A methionine in a loop of the target, a DUF1697 domain-containing protein from Bacteroidota, offers a greasy patch in a site otherwise rich in polar side chains. The starting design, a 72-residue helical minibinder, lays its first helix across this site, with further contacts from its third.

Target: MSLYIVFLRAVNVSGKNIIKMQALKDVLQEAGFGEVKTYIQSGNLLLNSNLNAPELGRQIKALIAAVFQLDIEVFVRSREALQQALDQCPYGEDCAPNKVFVTFLDREPEKALLEALQAIDHKGEVFAVRGAVLYFYLPEGMAKSKMSNNYFESRLKLKATGRNVNTVKKMLELAE

Starting binder: QLSESEKEELRDKFEGFSSEFDEEAKANGEKAIKEAEKELKKRAKDFSKKEQEYLLVLIKIFIKFLRENYGN

Modelled complex:
Amino acid sequence: MSLYIVFLRAVNVSGKNIIKMQALKDVLQEAGFGEVKTYIQSGNLLLNSNLNAPELGRQIKALIAAVFQLDIEVFVRSREALQQALDQCPYGEDCAPNKVFVTFLDREPEKALLEALQAIDHKGEVFAVRGAVLYFYLPEGMAKSKMSNNYFESRLKLKATGRNVNTVKKMLELAE
Amino acid sequence: QLSESEKEELRDKFEGFSSEFDEEAKANGEKAIKEAEKELKKRAKDFSKKEQEYLLVLIKIFIKFLRENYGN
Repeated sequence: MSLYIVFLRAVNVSGKNIIKMQALKDVLQEAGFGEVKTYIQSGNLLLNSNLNAPELGRQIKALIAAVFQLDIEVFVRSREALQQALDQCPYGEDCAPNKVFVTFLDREPEKALLEALQAIDHKGEVFAVRGAVLYFYLPEGMAKSKMSNNYFESRLKLKATGRNVNTVKKMLELAE
Repeated sequence: QLSESEKEELRDKFEGFSSEFDEEAKANGEKAIKEAEKELKKRAKDFSKKEQEYLLVLIKIFIKFLRENYGN
């Protein structure tokens, strides 16, 4: 049994992809994932499994599709991988935490695509990639920024889900 | 009028900046929900007028959702 943190892409967003978190907990527990914890409504889960991370992600995605008729991207990280993602975040004490985003990717970006993205003028806004994790900081807010889950998914041709750094910290606290 | 693509981009951005208010509403209930609505409307003013119209709809849905899950 390994402890995993699971992030769901775009659950309970603006009336879209509605899943009651208690119903999701019940379905996962009935499927044998032990005691499942959720944090807030945006699809942050803590659970145990004997499956490896890719297999766990596939099973959760299939279960959500079967029970809720929703096609939801699922991102699975071990506790250690999540801690490493937080430790490697390049935006520290000088950055407001609610403006620092940790974006989990379903794979490492292809080098050519990442280089092309880095060559685009982001008008002083910055991002960084470490393995399958992308970090960005929006000191001026999102209104005029290009940076979003959709932007990175489109440019890097992968799936992504972002969380502010405080959510990542909270999930690690719950995992202790 | 916003295209469906433009609406989807706003929903994606809204997900990004609304999640902290979900956290506050879980912790502090109706008082935090009222503050979230005020702050979200303030942040929506950074967008164009057509974008603001759609964001106000998203805010209304989100605040109703928070009340259903954390209010009362």

All structures and binding effects here are computational predictions, and none was measured. The starting design is the current lead until a variant replaces it. Residues belong to the binder unless marked as the target's.

## Position 65

What does p.Phe65Glu do in the third helix?

Result: Predicted binding is unchanged, and the current lead stays. The ring rests against target Asn12 and Gln41, whereas glutamate hydrogen-bonds to the backbone of target Gly15. Asn69 also replaces Tyr70 as hydrogen-bond partner of target Gln41, so gains and losses may cancel.

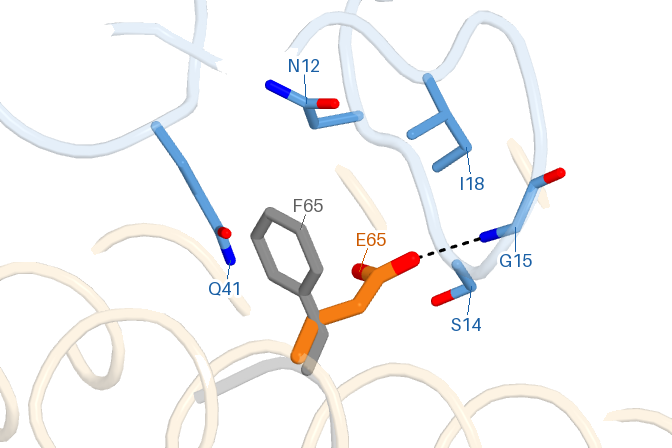
The p.Phe65Glu substitution, old side chain gray and new orange, with target residues including Asn12, Gly15 and Gln41 in blue. Dashes in these pictures mark polar contacts in a single prediction; the text counts only contacts that most of the models share.

## Position 14

How does p.Phe14Leu fare in the first helix?

Result: It is predicted to be neutral and is not kept. Phenylalanine only grazes target Ser14, and leucine only grazes target Val13 and Ser14. Neighbouring contacts shift, but the ring appears dispensable.

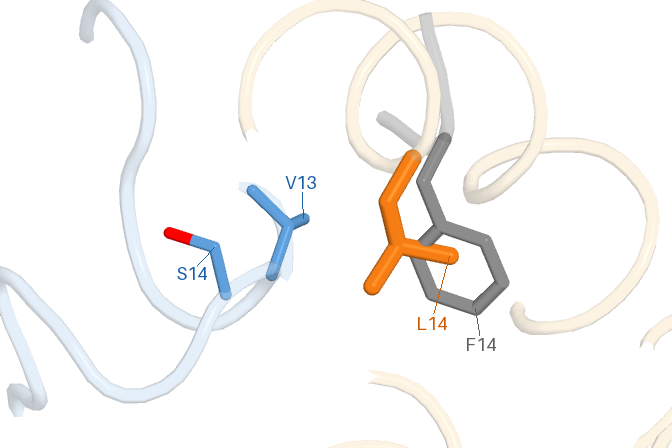
The p.Phe14Leu substitution beside target Val13 and Ser14.

## Position 12

What happens when p.Asp12Thr removes a charge from the first helix?

Result: Predicted binding is reduced. Aspartate forms a salt bridge with target Arg9 and hydrogen-bonds to target Ser148 and the backbone of Asn149 and Asn150. Threonine stays against this patch and bonds to target Asn150, but loses the bridge and backbone bonds, while Glu15 also lets go of target Arg9. A hydroxyl seems a poor substitute for the carboxylate.

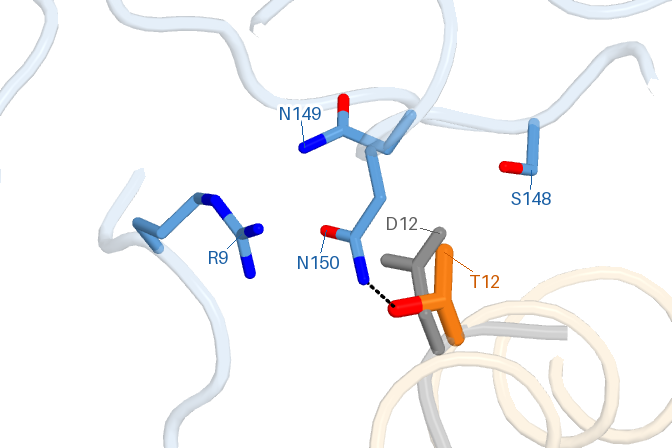
The p.Asp12Thr substitution with target Arg9, Ser148, Asn149 and Asn150.

## Position 5

Does p.Ser5Lys, early in the first helix, make a difference?

Result: It is predicted to be tolerated, without displacing the current lead. Neither side chain makes lasting contact with the target, which probably explains the indifference.

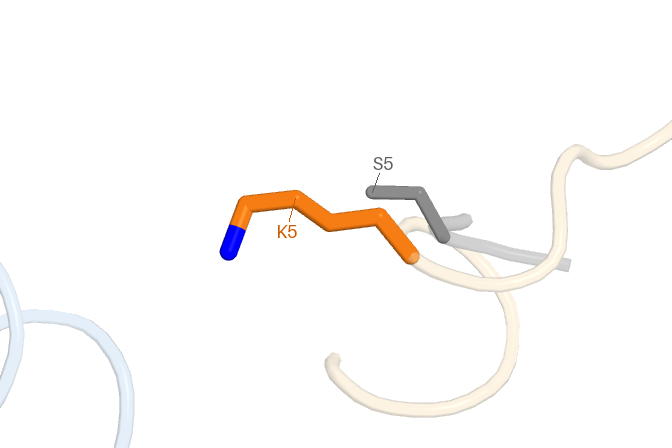
The p.Ser5Lys substitution, with no target residue near enough to draw.

## Positions 22 and 43

What follows from p.Asp22Ile/p.Arg43Gly, in the first and second helices?

Result: The pair is predicted to be severely damaging. Asp22 lies against target Ile40 and Gln41 and hydrogen-bonds to the latter's backbone, while Arg43 only brushes target Asn98. The variant cannot be placed reliably on the target. Isoleucine's side chain cannot make that bond and glycine can loosen a helix, so either may contribute.

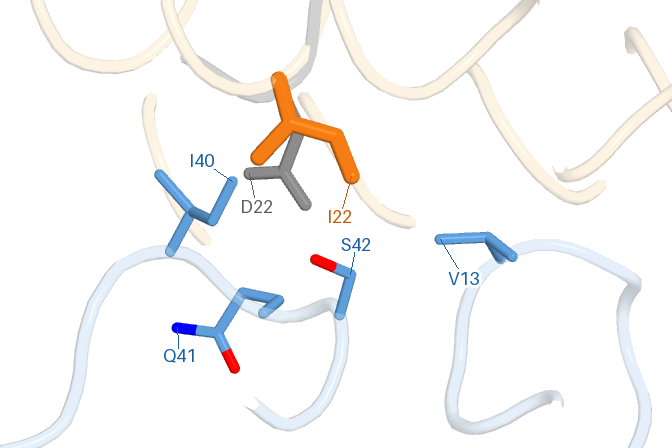
The p.Asp22Ile substitution near target Ile40, Gln41 and Ser42.

## Position 69

What does the shorter side chain of p.Asn69Ser change?

Result: Predicted binding stays about the same, and asparagine is retained. Both residues sit against target Gln41 from the third helix, suggesting that either small polar group serves.

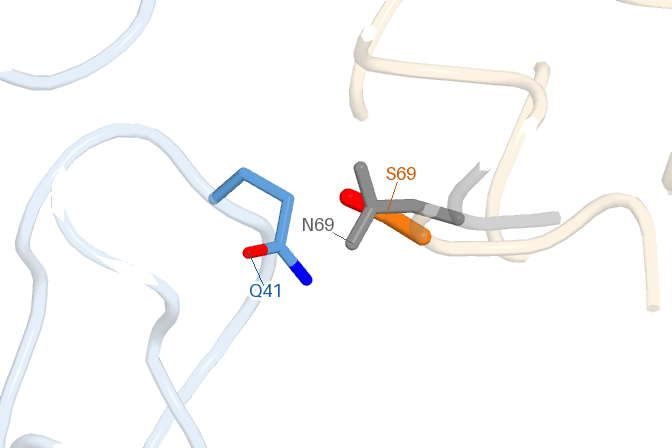
The p.Asn69Ser substitution next to target Gln41.

## Positions 12 and 15

How does the first helix respond to p.Asp12Glu/p.Glu15Arg?

Result: The variant scores far below the current lead. Both original acids form salt bridges with target Arg9, and no dependable bound arrangement emerges for their replacements. The longer acid may misalign the hydrogen bonds at position 12, and arginine may repel target Arg9, but these effects cannot be separated.

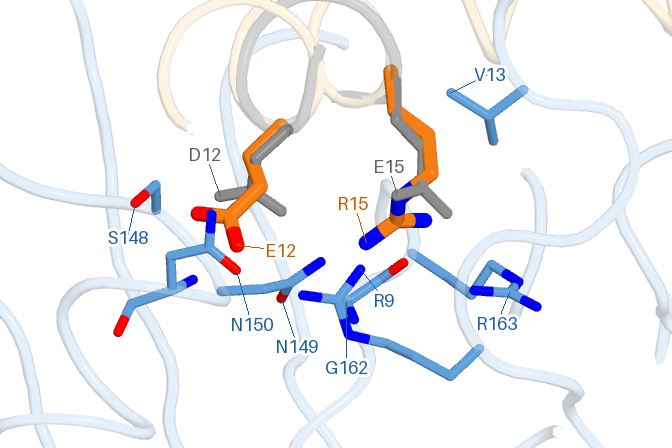
The p.Asp12Glu/p.Glu15Arg variant laid onto the earlier design's pose, with target Arg9, Asn149, Asn150 and Arg163.

## Positions 22 and 23

What comes of replacing adjacent acids through p.Asp22Tyr/p.Glu23Gln?

Result: The predicted effect is strongly negative. In the current lead, Asp22 bonds to the backbone of target Gln41, while Glu23 lies along target Tyr39 and Ile40 and bonds to target Thr167. The variant's placement is too uncertain to read new contacts, leaving added bulk and lost charge as possible causes.

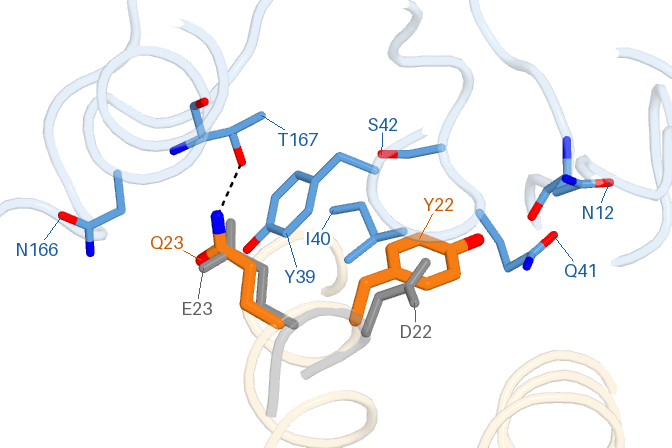
The p.Asp22Tyr/p.Glu23Gln pair with target Tyr39, Ile40, Gln41 and Thr167.

## Position 61

Does p.Ile61Met alter the third helix's contribution?

Result: It is predicted to be neutral and is not carried forward. Contact moves from target Ser14 to neighbouring Gly15, so this loop seems to accept a branched or an unbranched hydrophobic partner.

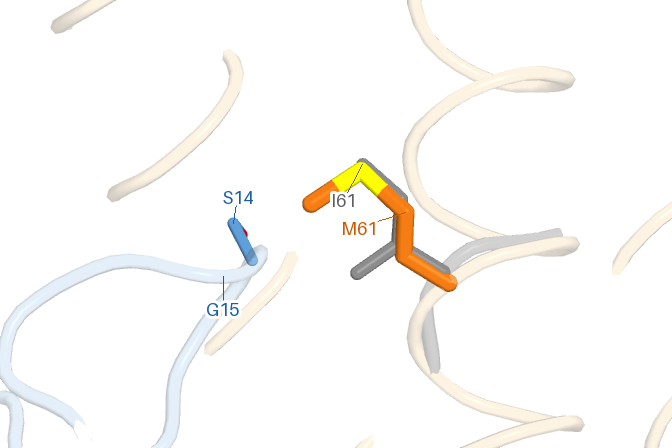
The p.Ile61Met substitution beside target Ser14 and Gly15.

## Position 22 alone

What happens when p.Asp22Asn swaps an acid for its amide?

Result: It is predicted to be deleterious. Aspartate's fit against target Ile40 and Gln41 gives way to a complex that cannot be modelled with confidence. Because the size hardly changes, the charge or hydrogen-bond accepting ability of the carboxylate probably matters.

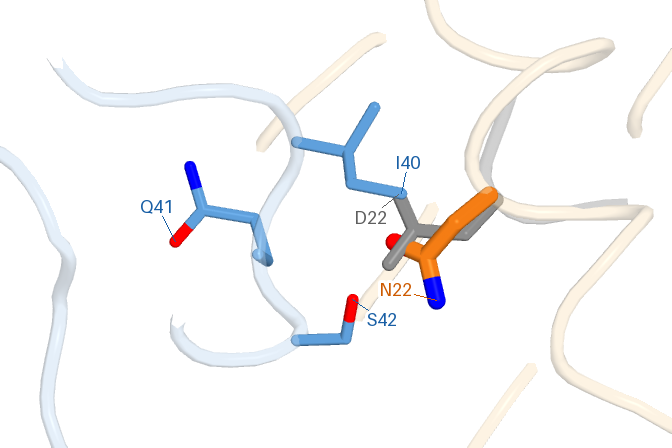
The p.Asp22Asn substitution with target Ile40, Gln41 and Ser42.

## Position 16

What does p.Gly16Leu do midway along the first helix?

Result: It is predicted to be highly advantageous and becomes the current lead. Glycine scarcely reaches target Phe101 and Met142, whereas leucine nestles against both and against target Gly162. Glu9 also gains a hydrogen bond to target Asn150. Leucine probably fills a vacant hydrophobic space, and may also steady the helix.

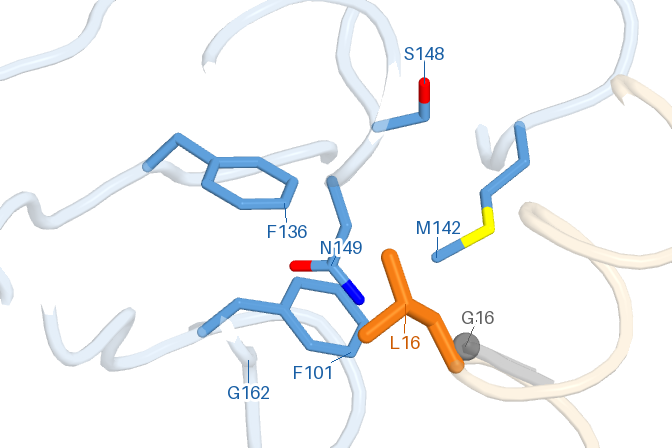
The p.Gly16Leu substitution among target Phe101, Phe136, Met142 and Gly162.

## Positions 8 and 22

With Leu16 in place, how does p.Glu8Val/p.Asp22Tyr fare?

Result: Predicted binding is greatly reduced. Position 8 only skims target Asn150 with either residue. Tyrosine lies against target Ile40, Gln41 and Ser42, but bonds to the backbone of target Asn12 instead of Gln41, and Tyr70 loses its own bond to target Gln41. This fits a preference for Asp22, although tyrosine is not tested alone.

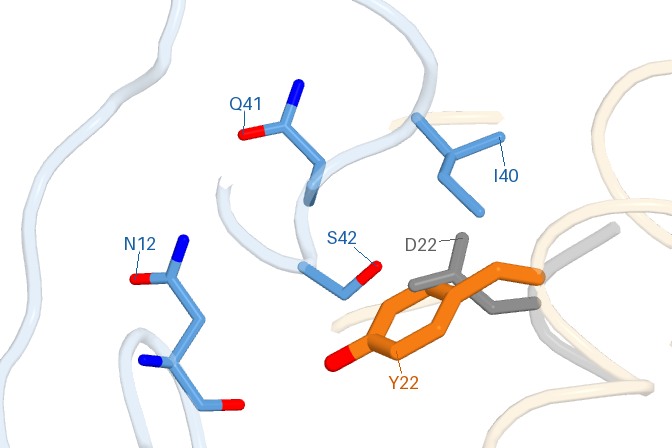
The p.Asp22Tyr substitution with target Asn12, Ile40, Gln41 and Ser42.

## Position 12 revisited

What is the effect of the hydrophobic substitution p.Asp12Met?

Result: It scores far below the current lead. Methionine touches target Ala10 and Asn149 but makes none of aspartate's polar interactions. Glu9 also loses its bond to target Asn150, and Glu15 its polar links to target Arg9 and Ala10. As with threonine, mere contact apparently cannot replace the acid's network.

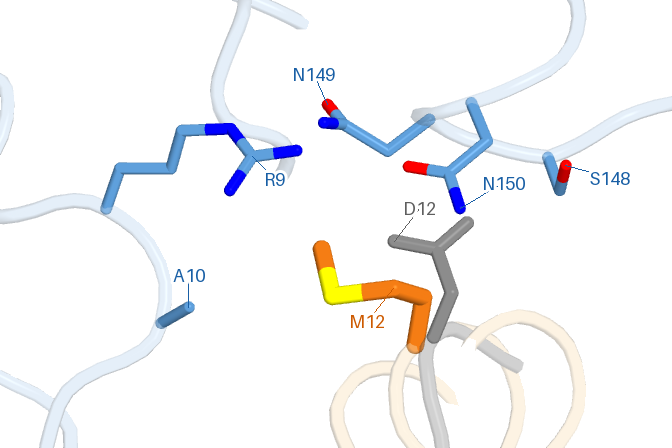
The p.Asp12Met substitution near target Arg9, Ala10, Asn149 and Asn150.

## Positions 16 and 19

How does p.Leu16Val/p.Ser19Lys compare with the current lead?

Result: It is predicted to be strongly deleterious. Valine keeps contact with target Phe101 and Met142 but no longer reaches target Gly162. Lysine gives up serine's hydrogen bond to target Asn164 and brings a positive charge close to target Arg163. Looser packing and charge repulsion are both plausible causes.

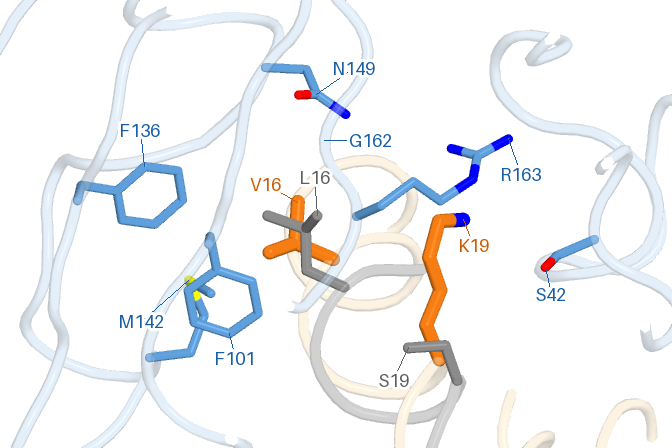
The p.Leu16Val/p.Ser19Lys pair with target Phe101, Met142, Gly162 and Arg163.

## Positions 13 and 23

What does p.Lys13Tyr/p.Glu23Thr bring to the first helix?

Result: The predicted effect is large and negative. Lysine hydrogen-bonds to the backbone of target Met142 and Ser145, while tyrosine bonds to that of target Ala143. Threonine bonds to target Tyr39 but loses glutamate's contacts with target Ile40 and Thr167. Either the missing amine or the shorter reach at position 23 could be responsible.

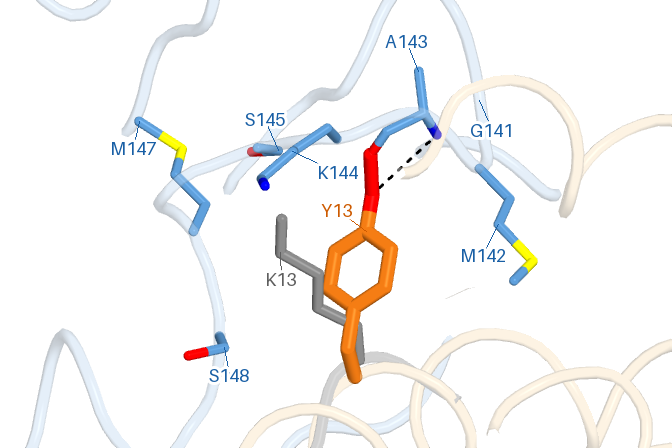
The p.Lys13Tyr substitution beside target Met142, Ala143 and Ser145.

## Position 15 alone

What happens when p.Glu15Ser puts a small polar residue in the first helix?

Result: Predicted binding is improved, and this variant becomes the current lead. Serine keeps contact with target Val13 but gives up the salt bridge to target Arg9 and the backbone bond to target Ala10. Meanwhile, Asp12 gains hydrogen bonds to target Asn149 and Asn150. The smaller neighbour may let Asp12 settle better, though the contacts do not fully explain the gain.

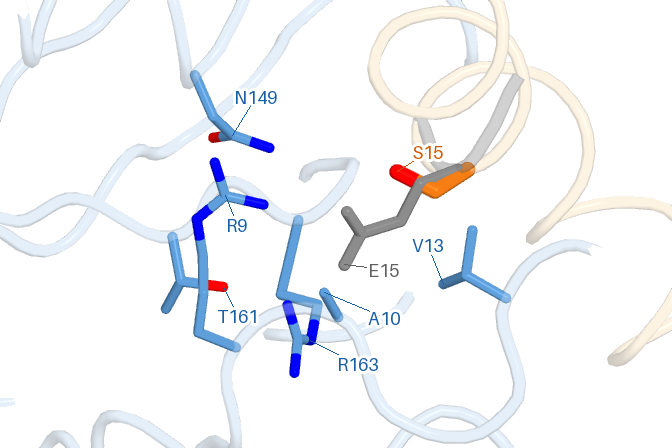
The p.Glu15Ser substitution with target Arg9, Ala10, Val13 and Asn149.

## Position 17

Does exchanging a ring for an amide in p.Phe17Gln matter?

Result: It is predicted to be damaging. Both residues lean on target Met142, but glutamine probably offers that greasy side chain a poorer surface. Asp12 also loses a hydrogen bond to target Asn150, among other shifts along the interface.

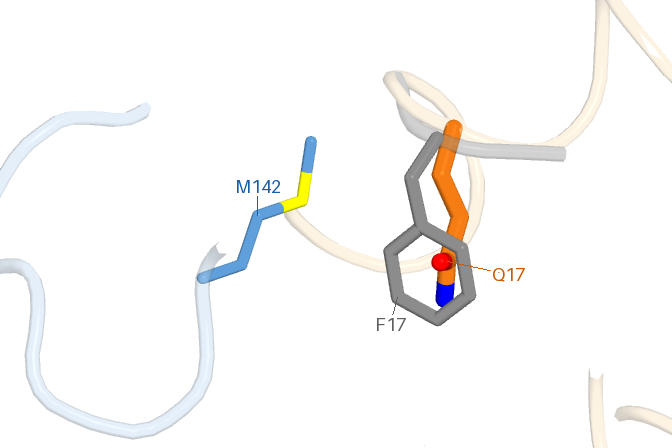
The p.Phe17Gln substitution next to target Met142.

## Positions 19 and 23

How does p.Ser19Glu/p.Glu23Met fare, with substitutions a helical turn apart?

Result: The pair is predicted to be beneficial and becomes the current lead. Where serine bonds to target Asn164, Glu19 forms a salt bridge with target Arg163 and hydrogen-bonds to target Ser42, Thr167 and the Asn164 backbone. Met23 loses glutamate's bond to target Thr167 but rests against target Tyr39, Ile40, Asn166 and Thr167. The acid seems better placed at position 19, although neither substitution can be credited alone.

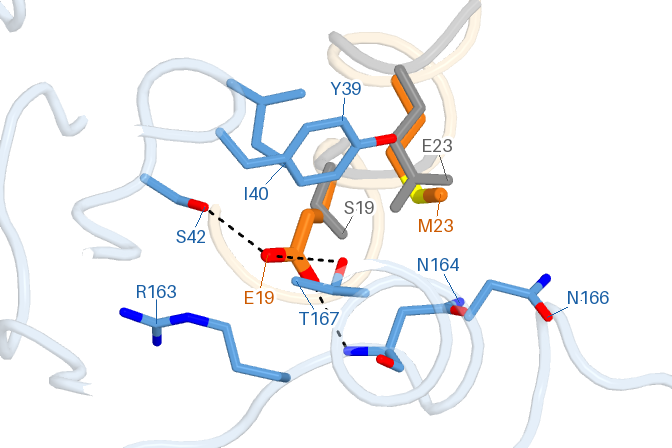
The p.Ser19Glu/p.Glu23Met pair with target Tyr39, Ile40, Ser42, Arg163, Asn164 and Thr167.

## What does this target want from a binder?

The best design carries p.Glu15Ser/p.Gly16Leu/p.Ser19Glu/p.Glu23Met. It scores far above the starting design, and its interface is predicted with confidence.

Final binder: QLSESEKEELRDKFSLFSEEFDMEAKANGEKAIKEAEKELKKRAKDFSKKEQEYLLVLIKIFIKFLRENYGN

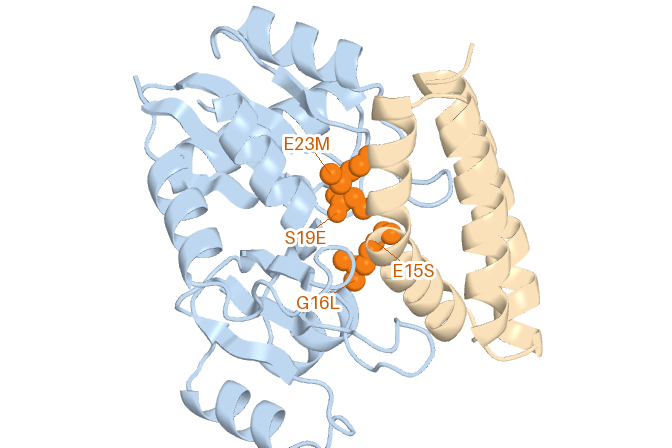
The whole final complex, target pale blue and binder pale orange, with side chains that differ from the start as orange spheres.

The predictions favor an interface carried by the first helix, with a hydrophobic centre between polar anchors. Leucine at position 16, against target Phe101, Met142 and Gly162, gives the clearest gain, and phenylalanine is preferred to glutamine at 17. Aspartate is favored at 12, facing target Ser148 to Asn150, and at 22, facing the backbone of target Gln41. Every variant replacing either aspartate scores lower.

They also favor serine over glutamate at 15, even at the cost of a salt bridge, and glutamate at 19, beside target Arg163, together with methionine at 23. Lys13 is worth keeping, and positive charges at 15 or 19 look best avoided, though that evidence comes only from paired substitutions. Positions 5, 14, 61, 65 and 69 accept the substitutions tried, with no predicted gain.